# Nanobody replacements at the surface of MqsR

The target is the motility quorum-sensing regulator MqsR from Myxococcota, possibly a single domain of it. The site spans helical residues, a connecting loop and a neighboring stretch of strand and loop.

Target sequence: MEKRTPTYDLEGFRQEFCSAKALRMTRTAQDTGLQLGLTLQDVVQVVQSMKRAHFSKSMTSHANHRIWQDVYHVPWGSVLLYVKLTVDDRGRLILSMKEK

Starting nanobody, 125 residues: QVQLVETGGGLVQTGGSLRLSCKASGRGLRYVAGGWFRQAPGKERDFVAKINMKTAYTTYADSVKGRFTISRDNASNMVYLLMNNLKPEDTAVYYCAAEYYDLDVVYSLESKRYWGQGTQVTVSS

Backbone model:
């Protein structure tokens, strides 16, 4: 299922992911970071640079249809990042990321 | 382990230009970001510019925006700092910095920063 409005408050993610130690990332996000040569501080900066204008869509997870994922397209140097903001089964904020 | 060699420093008149170069060597290490810092006498080492080696994403200190340009050449592991419209307050020792992923930590985005020996830039009136 998809919708055109965010499920989650972007500012909440920006406040949560304000330092390298606070990041909670999927394996996919870690793999993307390694592929692009991003440091943890770079990933923090990606989140801090995100704006409502980057929002693309909200969609349900294939693994759990009760969990929504907010998709943002975030410019980063020569690449465009497909960033997902979502929660795990316990409601903790998590970040997924890949190159679009 | 990692060695960084800066070149291109020297004496230049106000309004002049210099191009600093930094060659990084570190076999078996993944070079992820290059940068420049500077230290004027009696002051702390201050950030100047940074570039991501893969994506070319750049960041500049406010004091140098529009005057300095960082660039890189991945084929040669070189990072450059083109300094235009130099002012006496730009006088400092300029240090190349390089960030590499830690080879001992799998699936980690943590990096270690290494420093060059520094090159003197002096801007005369």
């Amino acid at each position: 299922m998809e919708k055109r409005t965010p499920t989650y408050d972007l500012e909440g993610f920006r406040q949560e992911f304000c330092s390298a130690k606070a990041l909670r990332m999927t394996r996919t996000a870690q793999d993307t970071g390694l592929q692009l040569g991003l440091t943890l501080q770079d990933v923090v900066q990606v989140v801090q640079s995100m704006k409502r204008a980057h929002f693309s869509k909200s969609m349900t997870s294939h693994a759990n249809h009760r969990i929504w994922q907010d998709v943002y397209h975030v410019p980063w140097g020569s690449v465009l990042l497909y960033v997902k903001l979502t929660v795990d089964d316990r409601g903790r904020l998590i970040l997924s990321m890949k190159e679009k | 382990q990692v060695q960084l060699v800066e070149t291109g420093g020297g004496l230049v008149q106000t309004g002049g230009s210099l191009r600093l170069s930094c060659k990084a060597s570190g076999r078996g290490l993944r070079y992820v970001a290059g940068g420049w810092f500077r230290q004027a006498p009696g002051k702390e080492r201050d950030f100047v510019a940074k570039i991501n080696m893969k994506t070319a994403y750049t960041t500049y200190a406010d004091s140098v925006k529009g005057r300095f340009t960082i660039s890189r050449d991945n084929a040669s592991n070189m990072v450059y700092l083109l300094m235009n419209n130099l002012k006496p307050e730009d006088t400092a020792v300029y240090y190349c910095a390089a960030e590499y992923y830690d080879l001992d930590v799998v699936y980690s985005l943590e990096s270690k920063r290494y420093w060059g020996q520094g090159t003197q830039v002096t801007v005369s009136s």

Numbering is sequential along each chain, not by an antibody scheme. Initially, the nanobody's CDR1 lies against target residues Leu34, Gln35 and Gly37. CDR2 reaches from Leu36 to Asp42 and the Trp76–Val79 segment, while CDR3 meets Arg27 and much of Gly33–Leu40.

All structures and outcomes come from computational prediction, and none is confirmed by experiment. Each step makes replacements in the running best nanobody and is compared with it.

## 1. Positions 107 and 109

With aspartate in place of Tyr107 and asparagine in place of Leu109, the design ranks worse. Tyr107 packs against target Arg27, and Leu109 against target Gly33, Leu34, Thr39 and Leu40. The variant has no reliable pose, possibly because short polar groups cannot reproduce this packing. The starting design is retained.

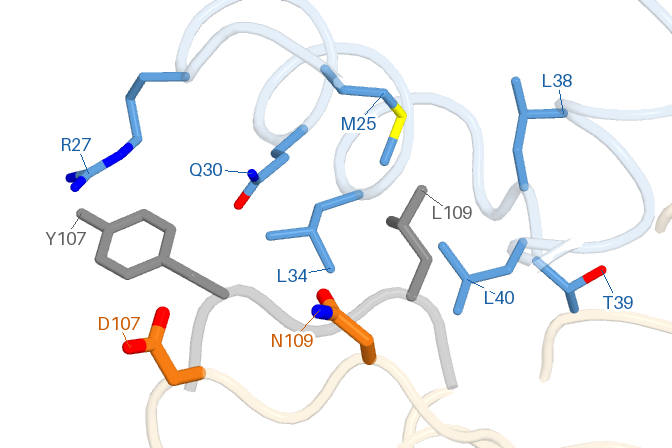
Asp107 and Asn109 are overlaid on the earlier pose near target Arg27, Leu34 and Leu40, with old side chains gray, new ones orange and target residues blue. Only one of the repeated predictions is pictured each time, with dashes for its possible hydrogen bonds; the discussion ignores those that don't recur across predictions.

## 2. Positions 30 and 52

Leucine in place of Arg30 and tyrosine in place of Asn52 give a poorer predicted binder. Arg30 hydrogen-bonds to the target backbone at Leu34 and Gln35, and Asn52 does so at Gly37. Leucine's side chain cannot form such bonds, but with no dependable pose, the cause remains open.

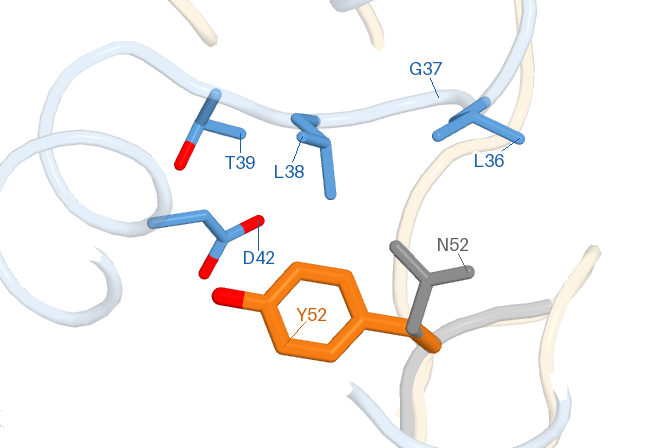
Tyr52 is overlaid on the earlier pose beside target Leu36, Gly37 and Asp42.

## 3. Positions 30, 101 and 109

Tyrosine in place of Arg30, serine in place of Tyr101 and aspartate in place of Leu109 are computed to be unfavorable. Placement becomes uncertain. Tyr101 normally hydrogen-bonds to the target backbone at Gly33 and Leu38 while covering Leu34, Gly37 and Leu38. Serine probably lacks that reach, and aspartate puts charge against a largely nonpolar patch.

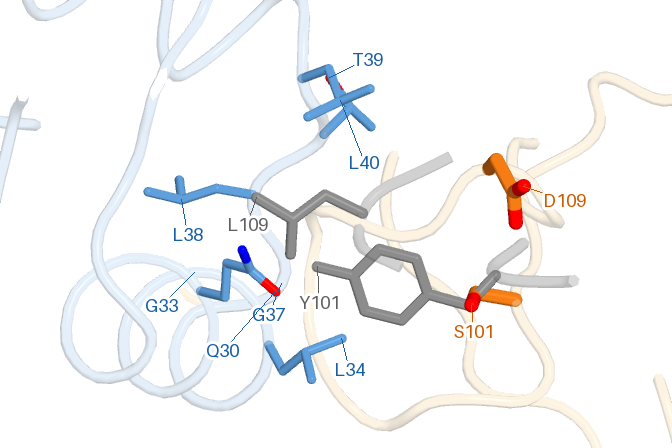
Ser101 and Asp109 are overlaid on the earlier pose near target Gly33, Leu34, Leu38 and Leu40.

## 4. Positions 54, 55 and 57

Arginine in place of Lys54, isoleucine in place of Thr55 and methionine in place of Tyr57 rank far better, becoming the running best. Arg54 keeps lysine's packing on target Leu36, extends it to Gly37 and hydrogen-bonds to the Leu34 backbone. Ile55 retains only Leu36, giving up threonine's contacts with target Trp76, Ser78 and Val79. Met57 lies on target Trp76 and Gly77, as tyrosine did.

Elsewhere, binder Asn52 gains a hydrogen bond to the target's Leu36 backbone, and binder Arg30 loses its backbone bonds. A closer CDR2 fit around Leu36 may explain the gain, though no replacement is isolated.

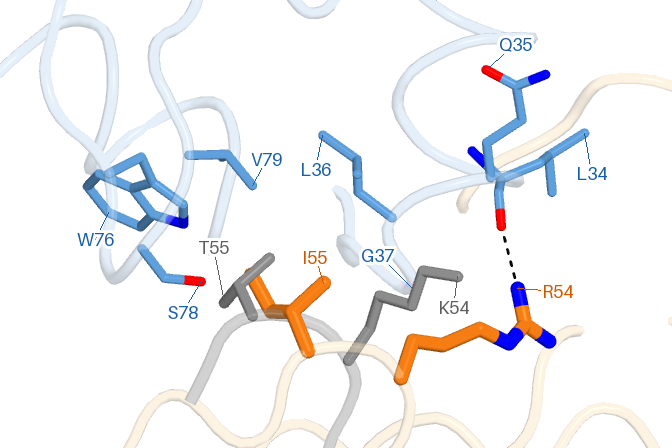
Arg54 and Ile55 are shown with target Leu34, Leu36, Gly37 and Trp76.

## 5. Positions 55 and 101

The design ranks worse with valine in place of Ile55 and leucine in place of Tyr101. Val55 keeps target Leu36 and recovers Val79 packing and hydrogen bonds with Ser78. Leu101 packs on target Leu34 and Thr39 but lacks tyrosine's backbone bonds. Binder Arg54 gains a bond to the target's Gln35 backbone and leaves Gly37, while binder Asn52 loses its Leu36 bond. The losses apparently outweigh the gains.

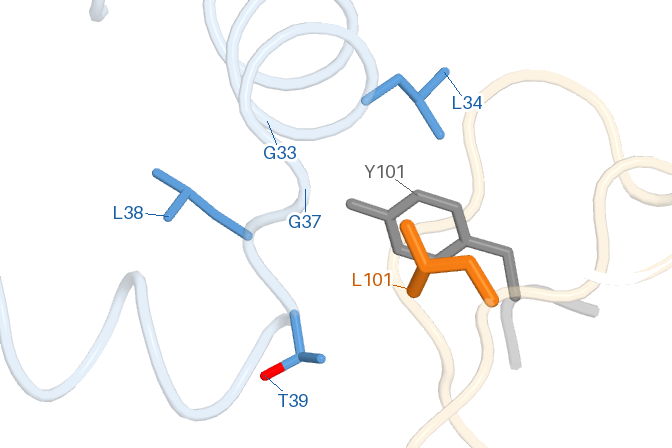
Leu101 is shown with target Gly33, Leu34, Leu38 and Thr39.

## 6. Positions 52, 110 and 111

Tyrosine in place of Asn52, isoleucine in place of Glu110 and tyrosine in place of Ser111 make a far poorer predicted binder. In the running best, Asn52 bonds to the target's Leu36 and Gly37 backbone, Glu110 rests on target Leu40, and Ser111 grazes target Thr39. The rings may fit poorly, but no trustworthy pose shows this.

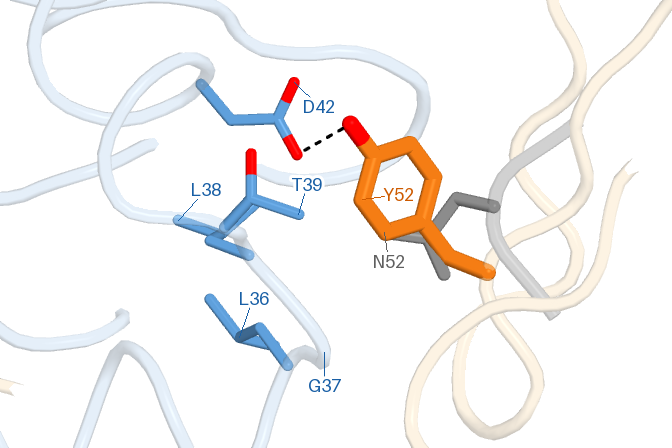
Tyr52 is shown with target Leu36, Gly37 and Asp42.

## 7. Positions 52 and 57

Tyrosine in place of Asn52, now with glutamine in place of Met57, is computed to be strongly unfavorable. The complex is not confidently modeled. Asparagine's backbone bonds are at stake, and polar glutamine may suit target Trp76 less than methionine does. Tyr52 is never tested alone, so its share is unknown.

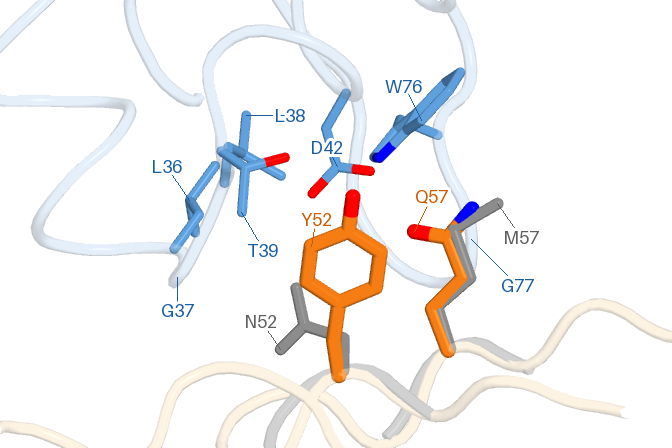
Tyr52 and Gln57 are overlaid on the earlier pose near target Gly37, Asp42 and Trp76.

## 8. Positions 105 and 107

Asparagine in place of Val105 and arginine in place of Tyr107 yield a better predicted binder, which is carried forward. Position 105 has no persistent target contact before or after. Whereas Tyr107 packs on target Arg27, Arg107 packs on Gln30 and forms a salt bridge with Asp31. That pairing plausibly outweighs the like charge of nearby Arg27, although Asn105 could contribute indirectly.

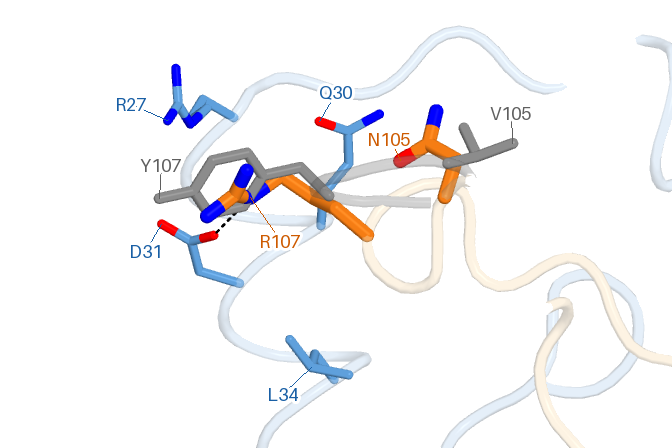
Arg107 and Asn105 are shown with target Arg27, Gln30 and Asp31.

## 9. Positions 54, 55 and 107

Lysine in place of Arg54, threonine in place of Ile55 and tyrosine in place of Arg107 rank far worse. These reversions leave no reliable pose, removing the side chains that bond to the target's Leu34 backbone and Asp31. Met57 and Asn105 evidently cannot sustain the earlier gains by themselves.

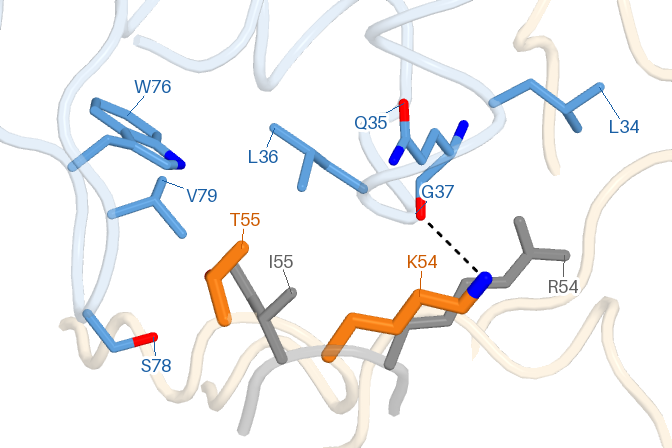
Lys54 and Thr55 are shown with target Leu34, Leu36, Trp76 and Ser78.

## 10. Positions 55 and 109

Proline in place of Ile55 and glycine in place of Leu109 produce a much poorer predicted binder. Its position on the target is uncertain. Proline may distort CDR2 where it meets target Leu36. Glycine removes leucine's packing and may loosen a backbone that hydrogen-bonds to target Leu40.

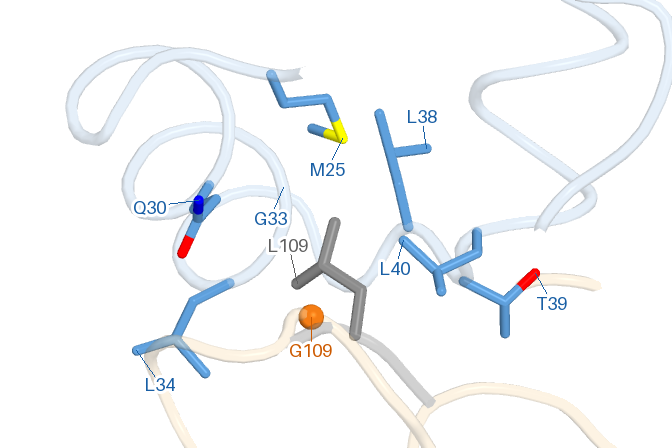
Gly109 is shown with target Gly33, Leu34, Thr39 and Leu40.

## 11. Positions 101 and 108

Asparagine in place of Tyr101 and tryptophan in place of Ser108 are computed to be highly unfavorable. No dependable pose emerges. Asparagine can hydrogen-bond but is probably too short to substitute for tyrosine. Ser108 only brushes target Met25 and Leu40, and may leave too little room for tryptophan.

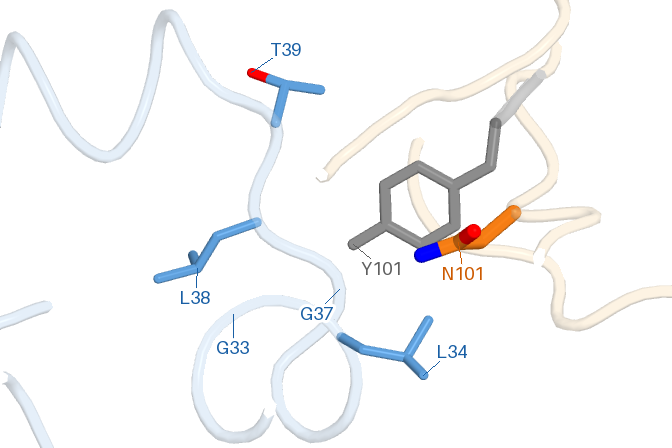
Asn101 is shown with target Gly33, Leu34, Gly37 and Leu38.

## 12. Positions 54 and 101

With lysine in place of Arg54 and isoleucine in place of Tyr101, the variant ranks worse. Lys54 preserves packing on target Leu36 and Gly37 but loses the Leu34 backbone bond. Ile101 keeps only a faint contact with target Leu38. Binder Arg30 gains packing on target Leu34, while binder Arg107 leaves target Gln30. Weaker anchoring to the target backbone is a likely cause.

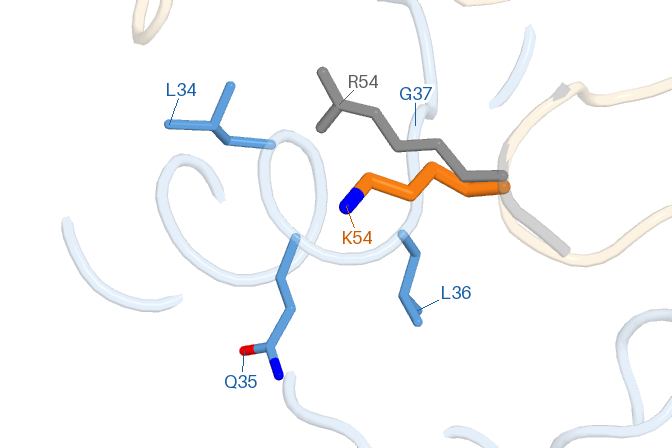
Lys54 is shown with target Leu34, Gln35, Leu36 and Gly37.

## 13. Positions 54 and 111

Lysine in place of Arg54 and methionine in place of Ser111 rank far worse. Met111 packs on target Thr39, which serine only skims, while Lys54 again lacks the bond to target Leu34. This points toward a role for arginine, but the contacts do not explain the size of the drop.

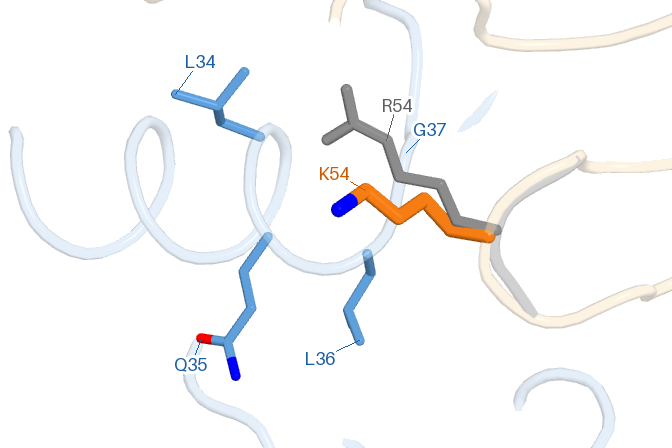
Lys54 appears beside target Leu34, Leu36 and Gly37.

## 14. Positions 50, 57 and 101

Glutamate in place of Lys50, asparagine in place of Met57 and tryptophan in place of Tyr101 give a far poorer predicted binder. The pose is unresolved. Lys50 forms a salt bridge with target Asp42, which glutamate should repel. Asparagine offers target Trp76 little nonpolar surface, and tryptophan lacks tyrosine's hydroxyl. Any of these could contribute.

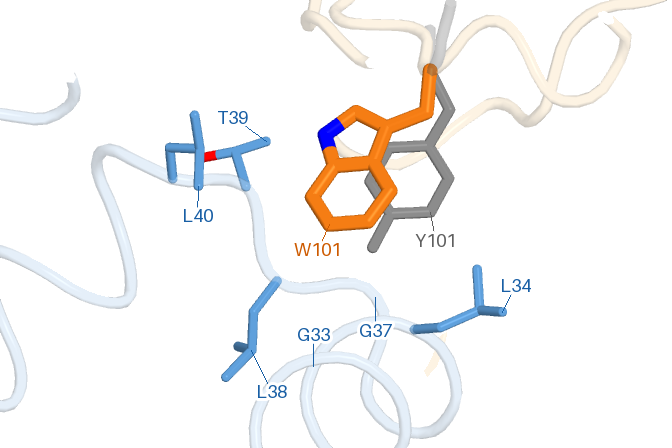
Trp101 is overlaid on the earlier pose near target Gly33, Leu34 and Leu38.

## 15. Positions 52 and 103

Tryptophan in place of Asn52 and glutamate in place of Leu103 are computed to be favorable, and the variant becomes the running best. Trp52 exchanges asparagine's bonds to the target's Leu36 and Gly37 backbone for packing and a hydrogen bond with Asp42, presumably through its indole NH. Neither residue at 103 steadily contacts the target, making Trp52 the likelier contributor. Bulk alone therefore seems an inadequate explanation for the Tyr52 results.

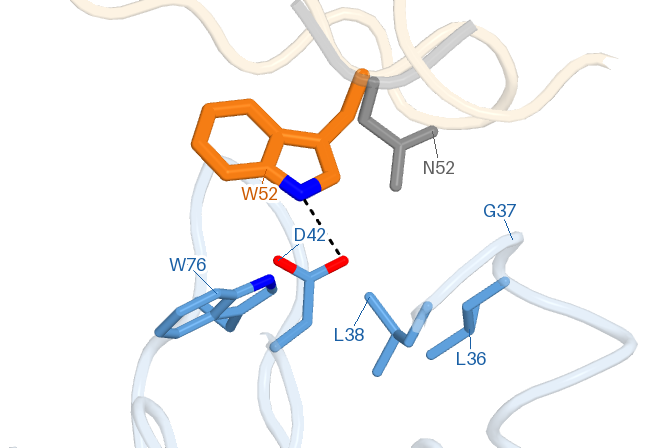
Trp52 is shown with target Leu36, Gly37 and Asp42.

## 16. Positions 109 and 111

Histidine in place of Leu109 and tyrosine in place of Ser111 rank far worse, with no reliable pose. Histidine is more polar and less adaptable than leucine between target Leu34 and Leu40. Tyrosine may crowd target Thr39, against which Ser111 now packs.

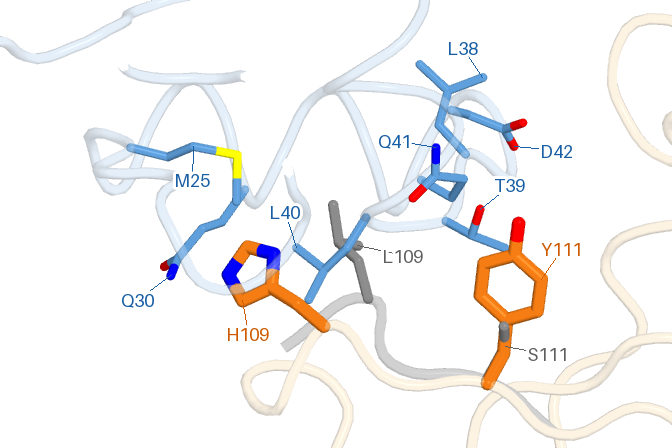
His109 and Tyr111 are overlaid on the earlier pose near target Leu38, Thr39 and Leu40.

## The resulting design and what MqsR favors

The overall best is the step 15 design, carrying Trp52, Arg54, Ile55, Met57, Glu103, Asn105 and Arg107. It ranks far better than the start, and its predicted interface is confident.

Final sequence: QVQLVETGGGLVQTGGSLRLSCKASGRGLRYVAGGWFRQAPGKERDFVAKIWMRIAMTTYADSVKGRFTISRDNASNMVYLLMNNLKPEDTAVYYCAAEYYDEDNVRSLESKRYWGQGTQVTVSS

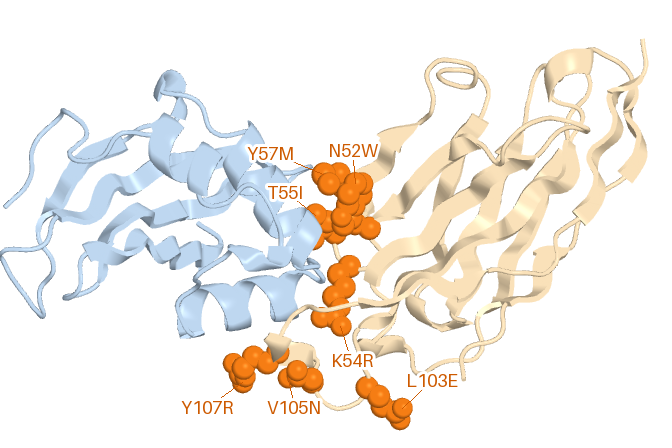
The final complex is shown with the target pale blue, the binder pale orange and side chains differing from the start as orange spheres.

The predictions favor side chains that both cover the target's Gly33–Leu38 stretch and hydrogen-bond to its backbone, as binder Arg54 and Tyr101 do. Around these, they favor nonpolar packing: Ile55 on target Leu36, Met57 on Trp76, and Leu109 between Leu34 and Leu40. The target's acidic residues are best met by donors and positive charge, with binder Lys50 and Trp52 at Asp42 and Arg107 at Asp31.

The predictions argue against replacing binder Tyr101 or Leu109, reversing the charge at 50, returning to lysine at 54, and using polar amides at 57, tyrosine at 52 or bulky residues at 108 and 111. Because every step combines replacements, these preferences are inferences from combinations rather than isolated effects.